The binder, an antibody Fv, covers a patch of bacterial ferrous iron transport protein A where the start of the chain lies beside its end. The surface includes a short acidic helix, the loop and strand that follow it, and a few neighbouring residues.

Target: MTLDDLRTGEKGRVVRLEATGPFKKRLLEMGFVAGAEVEVIRYAPLKDPVEFRVKGYHVSLRHEEAARIVVEPA

Starting design: VH: QVQLQQSGAELARPGASVKLSCKATGYNVTDYFMQWVKQRPGQGMEWIGAISFSSGYTRYTQKFKGKATLTADKSSSTAFMQLRSLASEDSAVYYCAREDKYTGDGIIDYWGQGTTLTVSS VL: QAVVTQESALTTSPGETVTLTCRSSTGAVTNSHQANWVQEKPDHLFTGLIGGTSNRLPGVPARFSGSLIGDKAALTITGAQTEDEAIYFCALIISFTDVFGGGTKLTVL

Co-folded model of the target and the binder:
């Protein structure tokens, strides 16, 4: 399951990142670390981005970015 | 034109397994979940589960864990549901329906025509 | 297990406003339950109407609207027409699954 599989209001716990290089570093800096709880806040009217809550603040990701964050149901 | 074409009617014996199919045309299947729903006369509708074409992730109602197995093939745009250990209560019409992933609001817009499964002793 | 409850049947007349409701055994229905409304006409013809509580799907007549009323999701038909005679199902997202109601048979006389 990836973060892109969650519906609005659902929560996931980060298992791992399927990303490399500067992109992986950026996701880690945003707080997408193993064990972090992430909630889907809202979807944009036009496909991208999706707003998430992680570590108490809101972060936006594109669907293709969220699909690289492996999660388990929280 | 969005279309969900389901496989034909099935007749099975108790204890057997059956695999139902749902072929999607007219859209990009990776943008959607495919849901499966059971309808018996007088019983209303039961949600079985859903599958993501993009990730292969599945969700099931607890009642159907171990009974139903959902799979999907992106290359043929086809979702499958296998039902095992068939019993008379599995006799029903089964529907596939698509759920939009990108709105996040769970919109279920298009439905297949249904597949009738009859389990007879 | 969560149970979603709808009126078994309602009767209305052409031109009248009718409201169908959808209640959850787990408590008040909120936007996070993302109520869906689906119409079933004869020969198992299913058509999606509303998703995400209030978002009308493309091609659905404007007389159909979705909302929350009190602790329930609601489908309102403003100015019912004879072709609106059908069975209406709601579905709610509860604990990562969807739960359908039993359906409301709407008769338009």
């Amino acid at each position: 399951m990836t973060l892109d599989d969650l519906r609005t209001g659902e929560k996931g716990r980060v298992v791992r990142l399927e990303a490399t290089g500067p992109f992986k570093k950026r996701l880690l800096e945003m707080g997408f670390v193993a064990g972090a709880e992430v909630e889907v806040i809202r979807y944009a009217p036009l496909k991208d981005p999706v707003e998430f809550r992680v570590k108490g603040y809101h972060v936006s990701l594109r669907h293709e970015e969220a699909a690289r964050i492996v999660v388990e149901p929280a | 034109q969005v279309q969900l074409q389901q496989s034909g009617a099935e007749l099975a014996r108790p204890g057997a397994s059956v695999k139902l199919s749902c072929k999607a045309t007219g859209y990009n299947v990776t943008d959607y979940f495919m849901q499966w729903v059971k309808q018996r006369p007088g019983q209303g509708m039961e949600w079985i589960g859903a599958i993501s074409f993009s990730s292969g992730y599945t969700r099931y109602t607890q009642k159907f864990k171990g009974k139903a197995t959902l799979t999907a093939d992106k290359s043929s745009s086809t979702a499958f549901m296998q039902l095992r250990s068939l019993a008379s209560e599995d006799s029903a019409v089964y529907y596939c329906a698509r759920e939009d992933k990108y709105t996040g609001d769970g919109i279920i817009d298009y439905w297949g025509q249904g597949t009738t499964l009859t389990v007879s002793s | 297990q969560a149970v979603v409850t709808q009126e078994s049947a309602l009767t209305t007349s052409p031109g009248e406003t009718v409201t169908l409701t959808c209640r959850s055994s787990t408590g008040a229905v909120t936007n996070s339950h993302q109520a869906n409304w689906v119409q079933e006409k004869p020969d198992h013809l299913f058509t999606g109407l509303i998703g995400g509580t209030s978002n009308r799907l493309p091609g659905v007549p404007a007389r159909f609207s979705g909302s929350l009323i009190g602790d329930k999701a609601a489908l309102t038909i403003t100015g019912a027409q004879t072709e609106d005679e059908a069975i209406y199902f709601c579905a709610l997202i509860i604990s990562f699954t969807d739960v359908f109601g039993g359906g409301t048979k709407l008769t338009v006389l």

Numbering is sequential along each chain, not by an antibody convention. All structures and effects on binding described here come from computation, not experiment. Each mutant is built on and compared with the baseline, the best design so far.

## Light-chain 34

Q: What does light-chain Q34Y, in CDR-L1, do to the starting design?

A: It is predicted to diminish binding sharply. Q34 rests against target T8 and hydrogen-bonds to its backbone. The mutant has no reliable modelled pose, so we can only suspect that the larger ring fits poorly in these surroundings. The starting design remains the baseline.

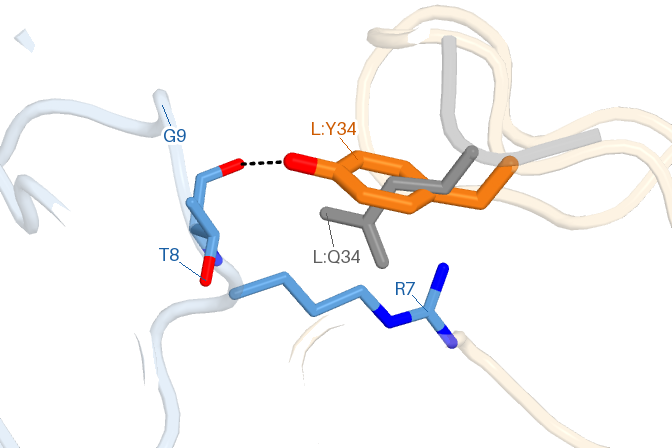
Light-chain Q34Y near target R7, T8 and G9, with the old side chain gray, the new one orange and target residues blue. The close-ups each come from a single predicted structure, whose polar contacts are dashed; the text goes by what most predictions agree on, which may be fewer bonds.

## Light-chain 97

Q: How does light-chain T97E, in CDR-L3, fare?

A: Predicted binding is essentially unchanged. Glutamate could pair with target R7, but like threonine it only grazes that residue. An opposite charge apparently adds little without the geometry for a salt bridge. The baseline stays.

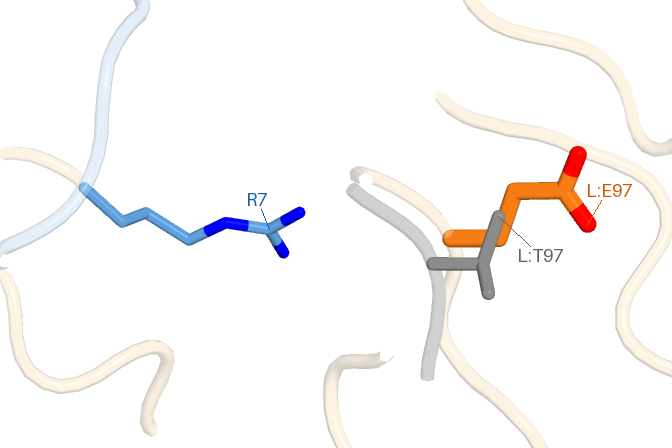
Light-chain T97E beside target R7.

## Both third loops

Q: What follows from heavy-chain T103D+G104D with light-chain F96Y?

A: A large predicted loss, and the mutant is dropped. In the baseline, heavy-chain T103 brushes target T8 and Y43, while G104 hydrogen-bonds to T8 through its backbone. Light-chain F96 lies against target E10 and P73, and its backbone bonds to R7. The mutant cannot be placed with confidence. Replacing glycine may distort the loop, but we cannot single out one substitution.

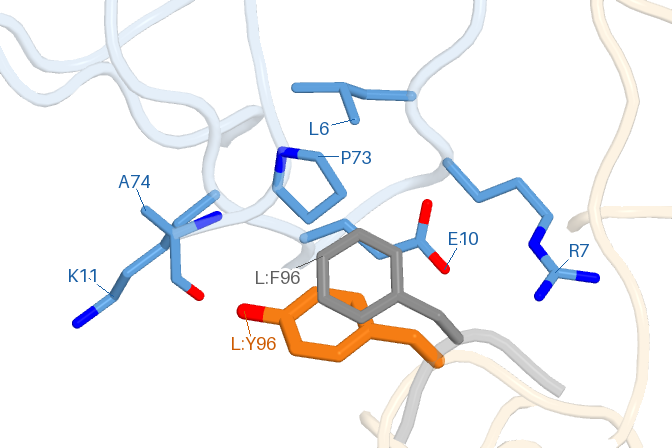
Light-chain F96Y, overlaid on the earlier pose, near target L6, R7, E10 and P73.

## Heavy-chain 59 and 101

Q: And heavy-chain R59T+K101W?

A: Predicted binding is greatly reduced, so the baseline holds. R59, in CDR-H2, forms a salt bridge with target E10 and a hydrogen bond to the D5 backbone. K101, in CDR-H3, bridges to target D4 and D5. No dependable pose emerges, plausibly because neither replacement offers a positive charge to these acids.

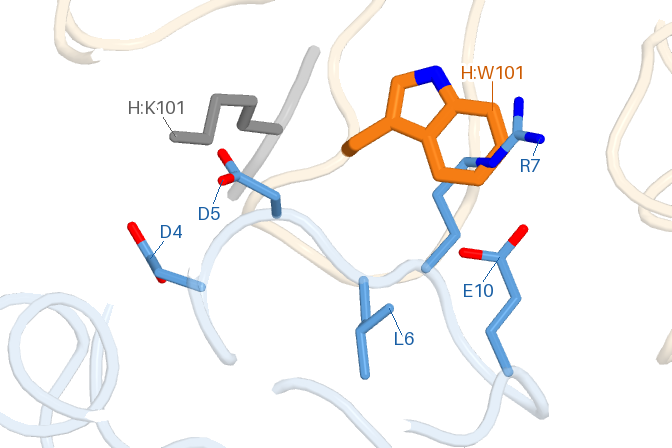
Heavy-chain K101W, overlaid on the earlier pose, near target D4, D5 and R7.

## Light-chain 34 and 98

Q: What happens with light-chain Q34Y+D98S?

A: This pair is predicted to boost binding strongly, and it becomes the baseline. Y34 hydrogen-bonds to the target T8 backbone, as glutamine did, and now leans on R7. S98 gives up the aspartate's salt bridge to R7, and light-chain F96 loses its backbone bond to the same residue.

Since Q34Y alone fared badly, D98S makes the difference in this setting, though it is never tested by itself. Perhaps releasing R7 lets it settle against the tyrosine.

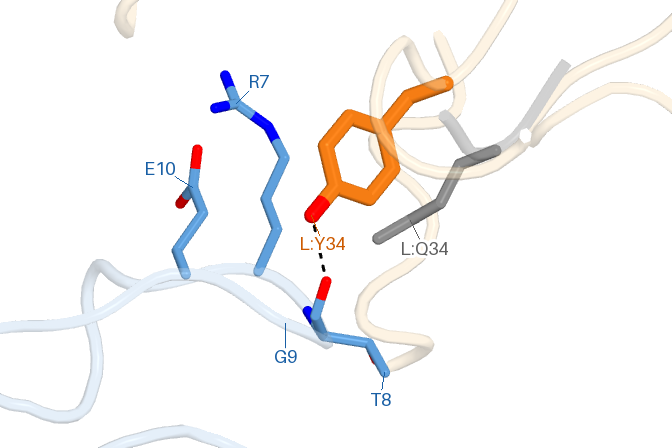
Light-chain Q34Y near target R7, T8, G9 and E10.

## Light-chain 95

Q: What is the effect of light-chain S95T, in CDR-L3?

A: A large predicted loss rules it out. Neither residue touches the target consistently, so contacts do not explain this. The added methyl group might disturb the loop that presents light-chain F96.

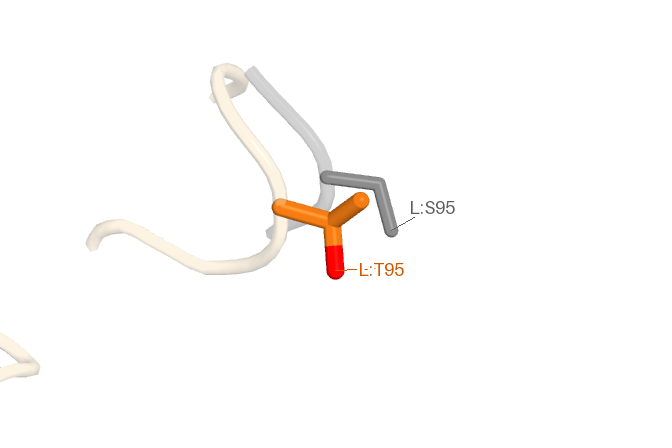
Light-chain S95T, with no target residue close enough to draw.

## Two aromatic positions

Q: Where does heavy-chain Y102G with light-chain F96M lead?

A: Predicted binding falls steeply, and the baseline is kept. Light-chain F96 covers target L6, E10 and P73, whereas methionine reaches only E10. Heavy-chain Y102 only skims target Y43 and H63, and glycine skims those and K47. Lost nonpolar packing and a looser CDR-H3 are both plausible causes.

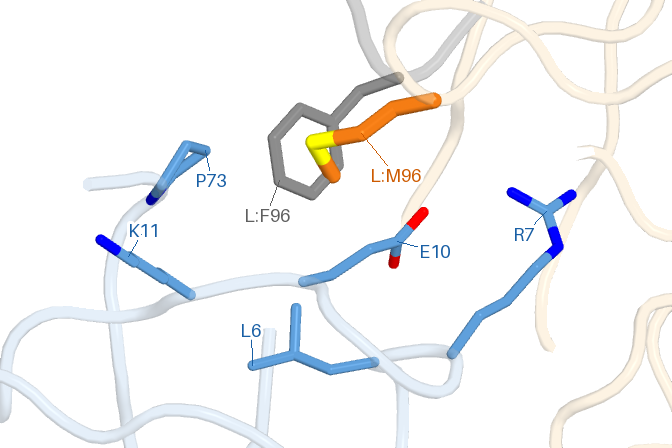
Light-chain F96M near target L6, E10 and P73.

## Heavy-chain 52, 101 and 102

Q: How does heavy-chain S52I+K101S+Y102A compare?

A: It is predicted to diminish binding severely and is set aside. S52, in CDR-H2, hydrogen-bonds to target D5, K101 pairs with D4 and D5, and Y102 lightly touches Y43 and H63. The mutant's pose is uncertain. Isoleucine cannot make that hydrogen bond and serine cannot supply that charge, so the acidic helix probably loses partners.

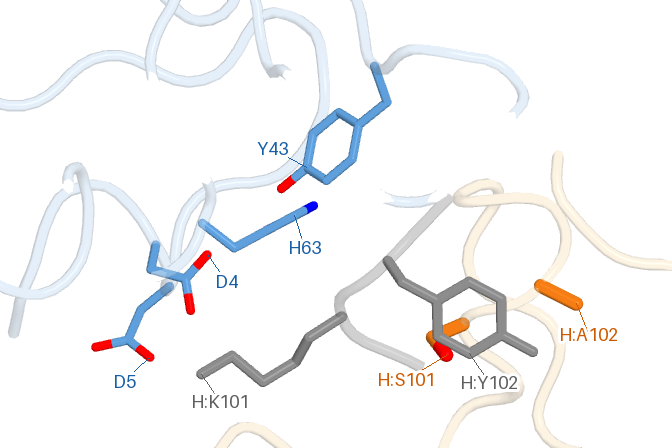
Heavy-chain K101S+Y102A, overlaid on the earlier pose, near target D4, D5, Y43 and H63.

## Heavy-chain 33, light-chain 33 and 93

Q: What comes of heavy-chain F33R with light-chain H33N+I93P?

A: Predicted binding is improved, and all three enter the baseline. In CDR-H1, F33 rested on target D5, while R33 sits near the like-charged R7. Light-chain 33 has no lasting contact either way, and P93 gives up isoleucine's packing on target R7. Also lost are the heavy-chain S52 and K101 bonds to D5 and the light-chain Y34 contact with R7.

These contacts do not account for the gain. Extra positive charge near the acidic helix may help, but the three substitutions share the result.

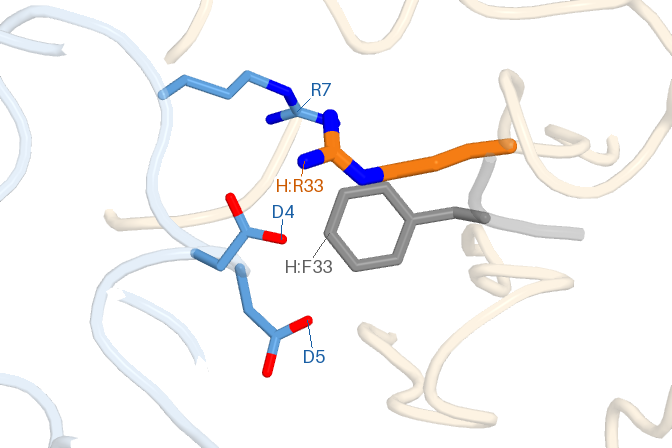
Heavy-chain F33R near target D4, D5 and R7.

## CDR-H2 and CDR-L1

Q: What about heavy-chain A50Y+R59W with light-chain Y34S?

A: Predicted binding is much reduced, and none is kept. Heavy-chain Y50 reaches target R7, which alanine did not, and W59 meets P73. However, R59's salt bridge to E10 and its bond to the D5 backbone disappear, as does light-chain Y34's packing on T8. The new aromatic contacts seem a poor exchange.

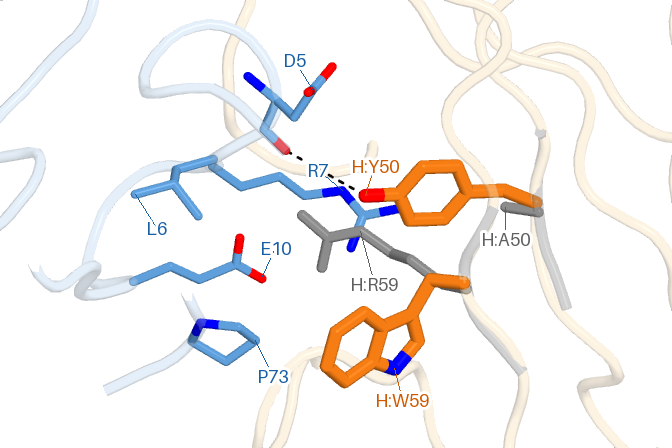
Heavy-chain R59W+A50Y near target D5, R7, E10 and P73.

## Heavy-chain 57 and 106

Q: Which way does heavy-chain Y57R+G106N go?

A: It gives a large predicted loss and is not retained. Y57, in CDR-H2, lies on target M1 and D5; arginine touches T2 and D5 instead, forming a salt bridge with D5. N106 hydrogen-bonds to target R7, which glycine merely grazed. Heavy-chain R33 gains a bond to the D4 backbone, while S55 loses its bond to D5.

The added polar contacts do not explain the drop. Uncovering M1 or straining CDR-H3 might outweigh them.

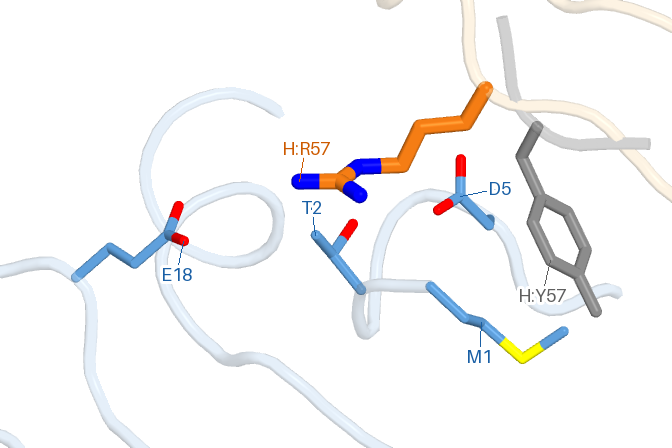
Heavy-chain Y57R near target M1, T2 and D5.

## Heavy-chain 103

Q: What does heavy-chain T103F change?

A: Predicted binding is reduced, so threonine stays. T103 brushes target T8 and Y43, whereas phenylalanine settles on L46 and K47. Heavy-chain Y102 gains a backbone bond to K47, D105 meets R7, and R33 bonds to the D4 backbone. But heavy-chain G104 loses its hydrogen bonds to T8, and light-chain F96 leaves L6. The ring seems to pull CDR-H3 away from a more valuable grip.

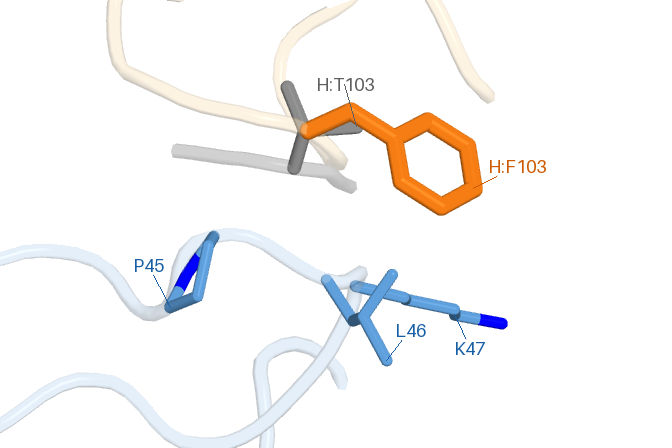
Heavy-chain T103F near target P45, L46 and K47, with the old binder overlaid on the new pose.

## Heavy-chain 101 and 106

Q: What results from heavy-chain K101F+G106E?

A: The pair is predicted to diminish binding greatly, leaving the baseline in place. K101 forms a salt bridge with target D4, and G106 sits at the edge of R7. Without a trustworthy pose, we cannot tell whether glutamate reaches R7. Losing the lysine's charge and losing the glycine's flexibility could each contribute.

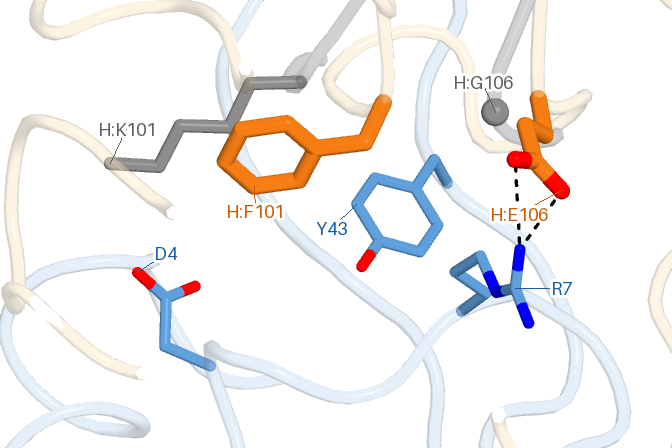
Heavy-chain K101F+G106E near target D4, R7 and Y43.

## Heavy-chain 108

Q: How does heavy-chain I108F, at the base of CDR-H3, fare?

A: It brings a predicted gain and joins the baseline. Neither residue holds a contact with the target, yet heavy-chain Q35 now hydrogen-bonds to target R7, and heavy-chain R33 to the D4 backbone. The ring probably acts indirectly, adjusting the packing beneath the binding loops.

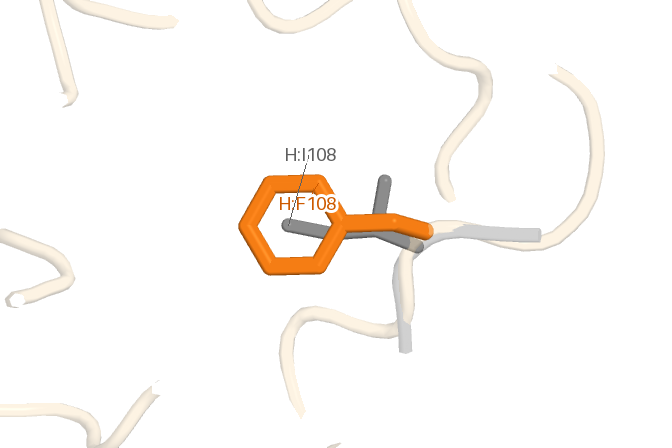
Heavy-chain I108F, with no target residue close enough to draw.

## Heavy-chain 33

Q: What happens when heavy-chain R33F restores the original residue?

A: Predicted binding is reduced, and arginine stays. Phenylalanine rests on target D5 again, and light-chain T97 gains a backbone bond to R7, but the hydrogen bond to the D4 backbone is gone. This isolates position 33: in this baseline, arginine's bonding and charge near the acidic helix appear to outweigh its closeness to target R7.

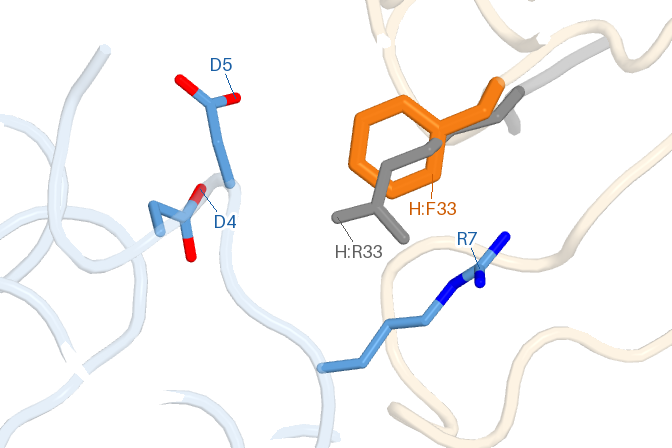
Heavy-chain R33F near target D4, D5 and R7.

## What this target wants

The best design carries heavy-chain F33R+I108F and light-chain H33N+Q34Y+I93P+D98S. Its modelled interface is confident, and its predicted binding is greatly improved over the start.

Best design: VH: QVQLQQSGAELARPGASVKLSCKATGYNVTDYRMQWVKQRPGQGMEWIGAISFSSGYTRYTQKFKGKATLTADKSSSTAFMQLRSLASEDSAVYYCAREDKYTGDGIFDYWGQGTTLTVSS VL: QAVVTQESALTTSPGETVTLTCRSSTGAVTNSNYANWVQEKPDHLFTGLIGGTSNRLPGVPARFSGSLIGDKAALTITGAQTEDEAIYFCALPISFTSVFGGGTKLTVL

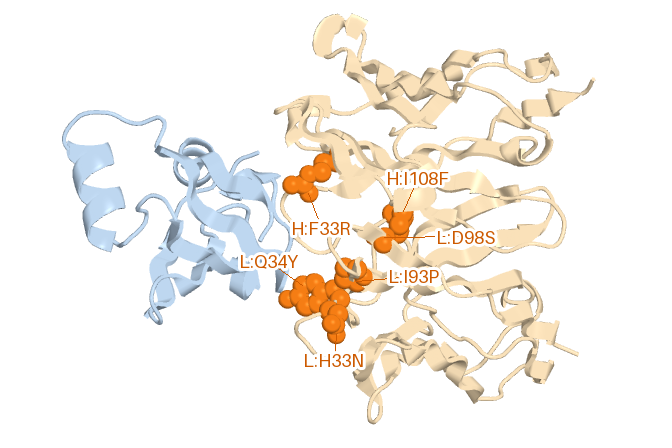
The whole final complex, with the target pale blue, the binder pale orange and side chains that differ from the start as orange spheres.

The predictions favor positive side chains facing the target's acids: heavy-chain R33 and K101 at D4, and R59 at E10 and the D5 backbone. Heavy-chain S55 adds a hydrogen bond to D5. Target R7 is held by heavy-chain E99 and Q35, and a further acid at light-chain 97 or 98 appears unnecessary.

They also favor aromatic cover: heavy-chain Y57 on target M1 and D5, heavy-chain Y102 by K47 and H63, and light-chain F96 on L6, E10 and P73. Light-chain Y34 suits target T8 when accompanied by S98. In CDR-H3, the preference is for G104 bonded to T8, with F108 supporting the loop.

The predictions argue against bulk at heavy-chain 103 and threonine at light-chain 95. They also discourage replacing heavy-chain R59, K101, G104 or G106, or the rings at heavy-chain 57 and 102 and light-chain 96, although that evidence comes only from combined substitutions.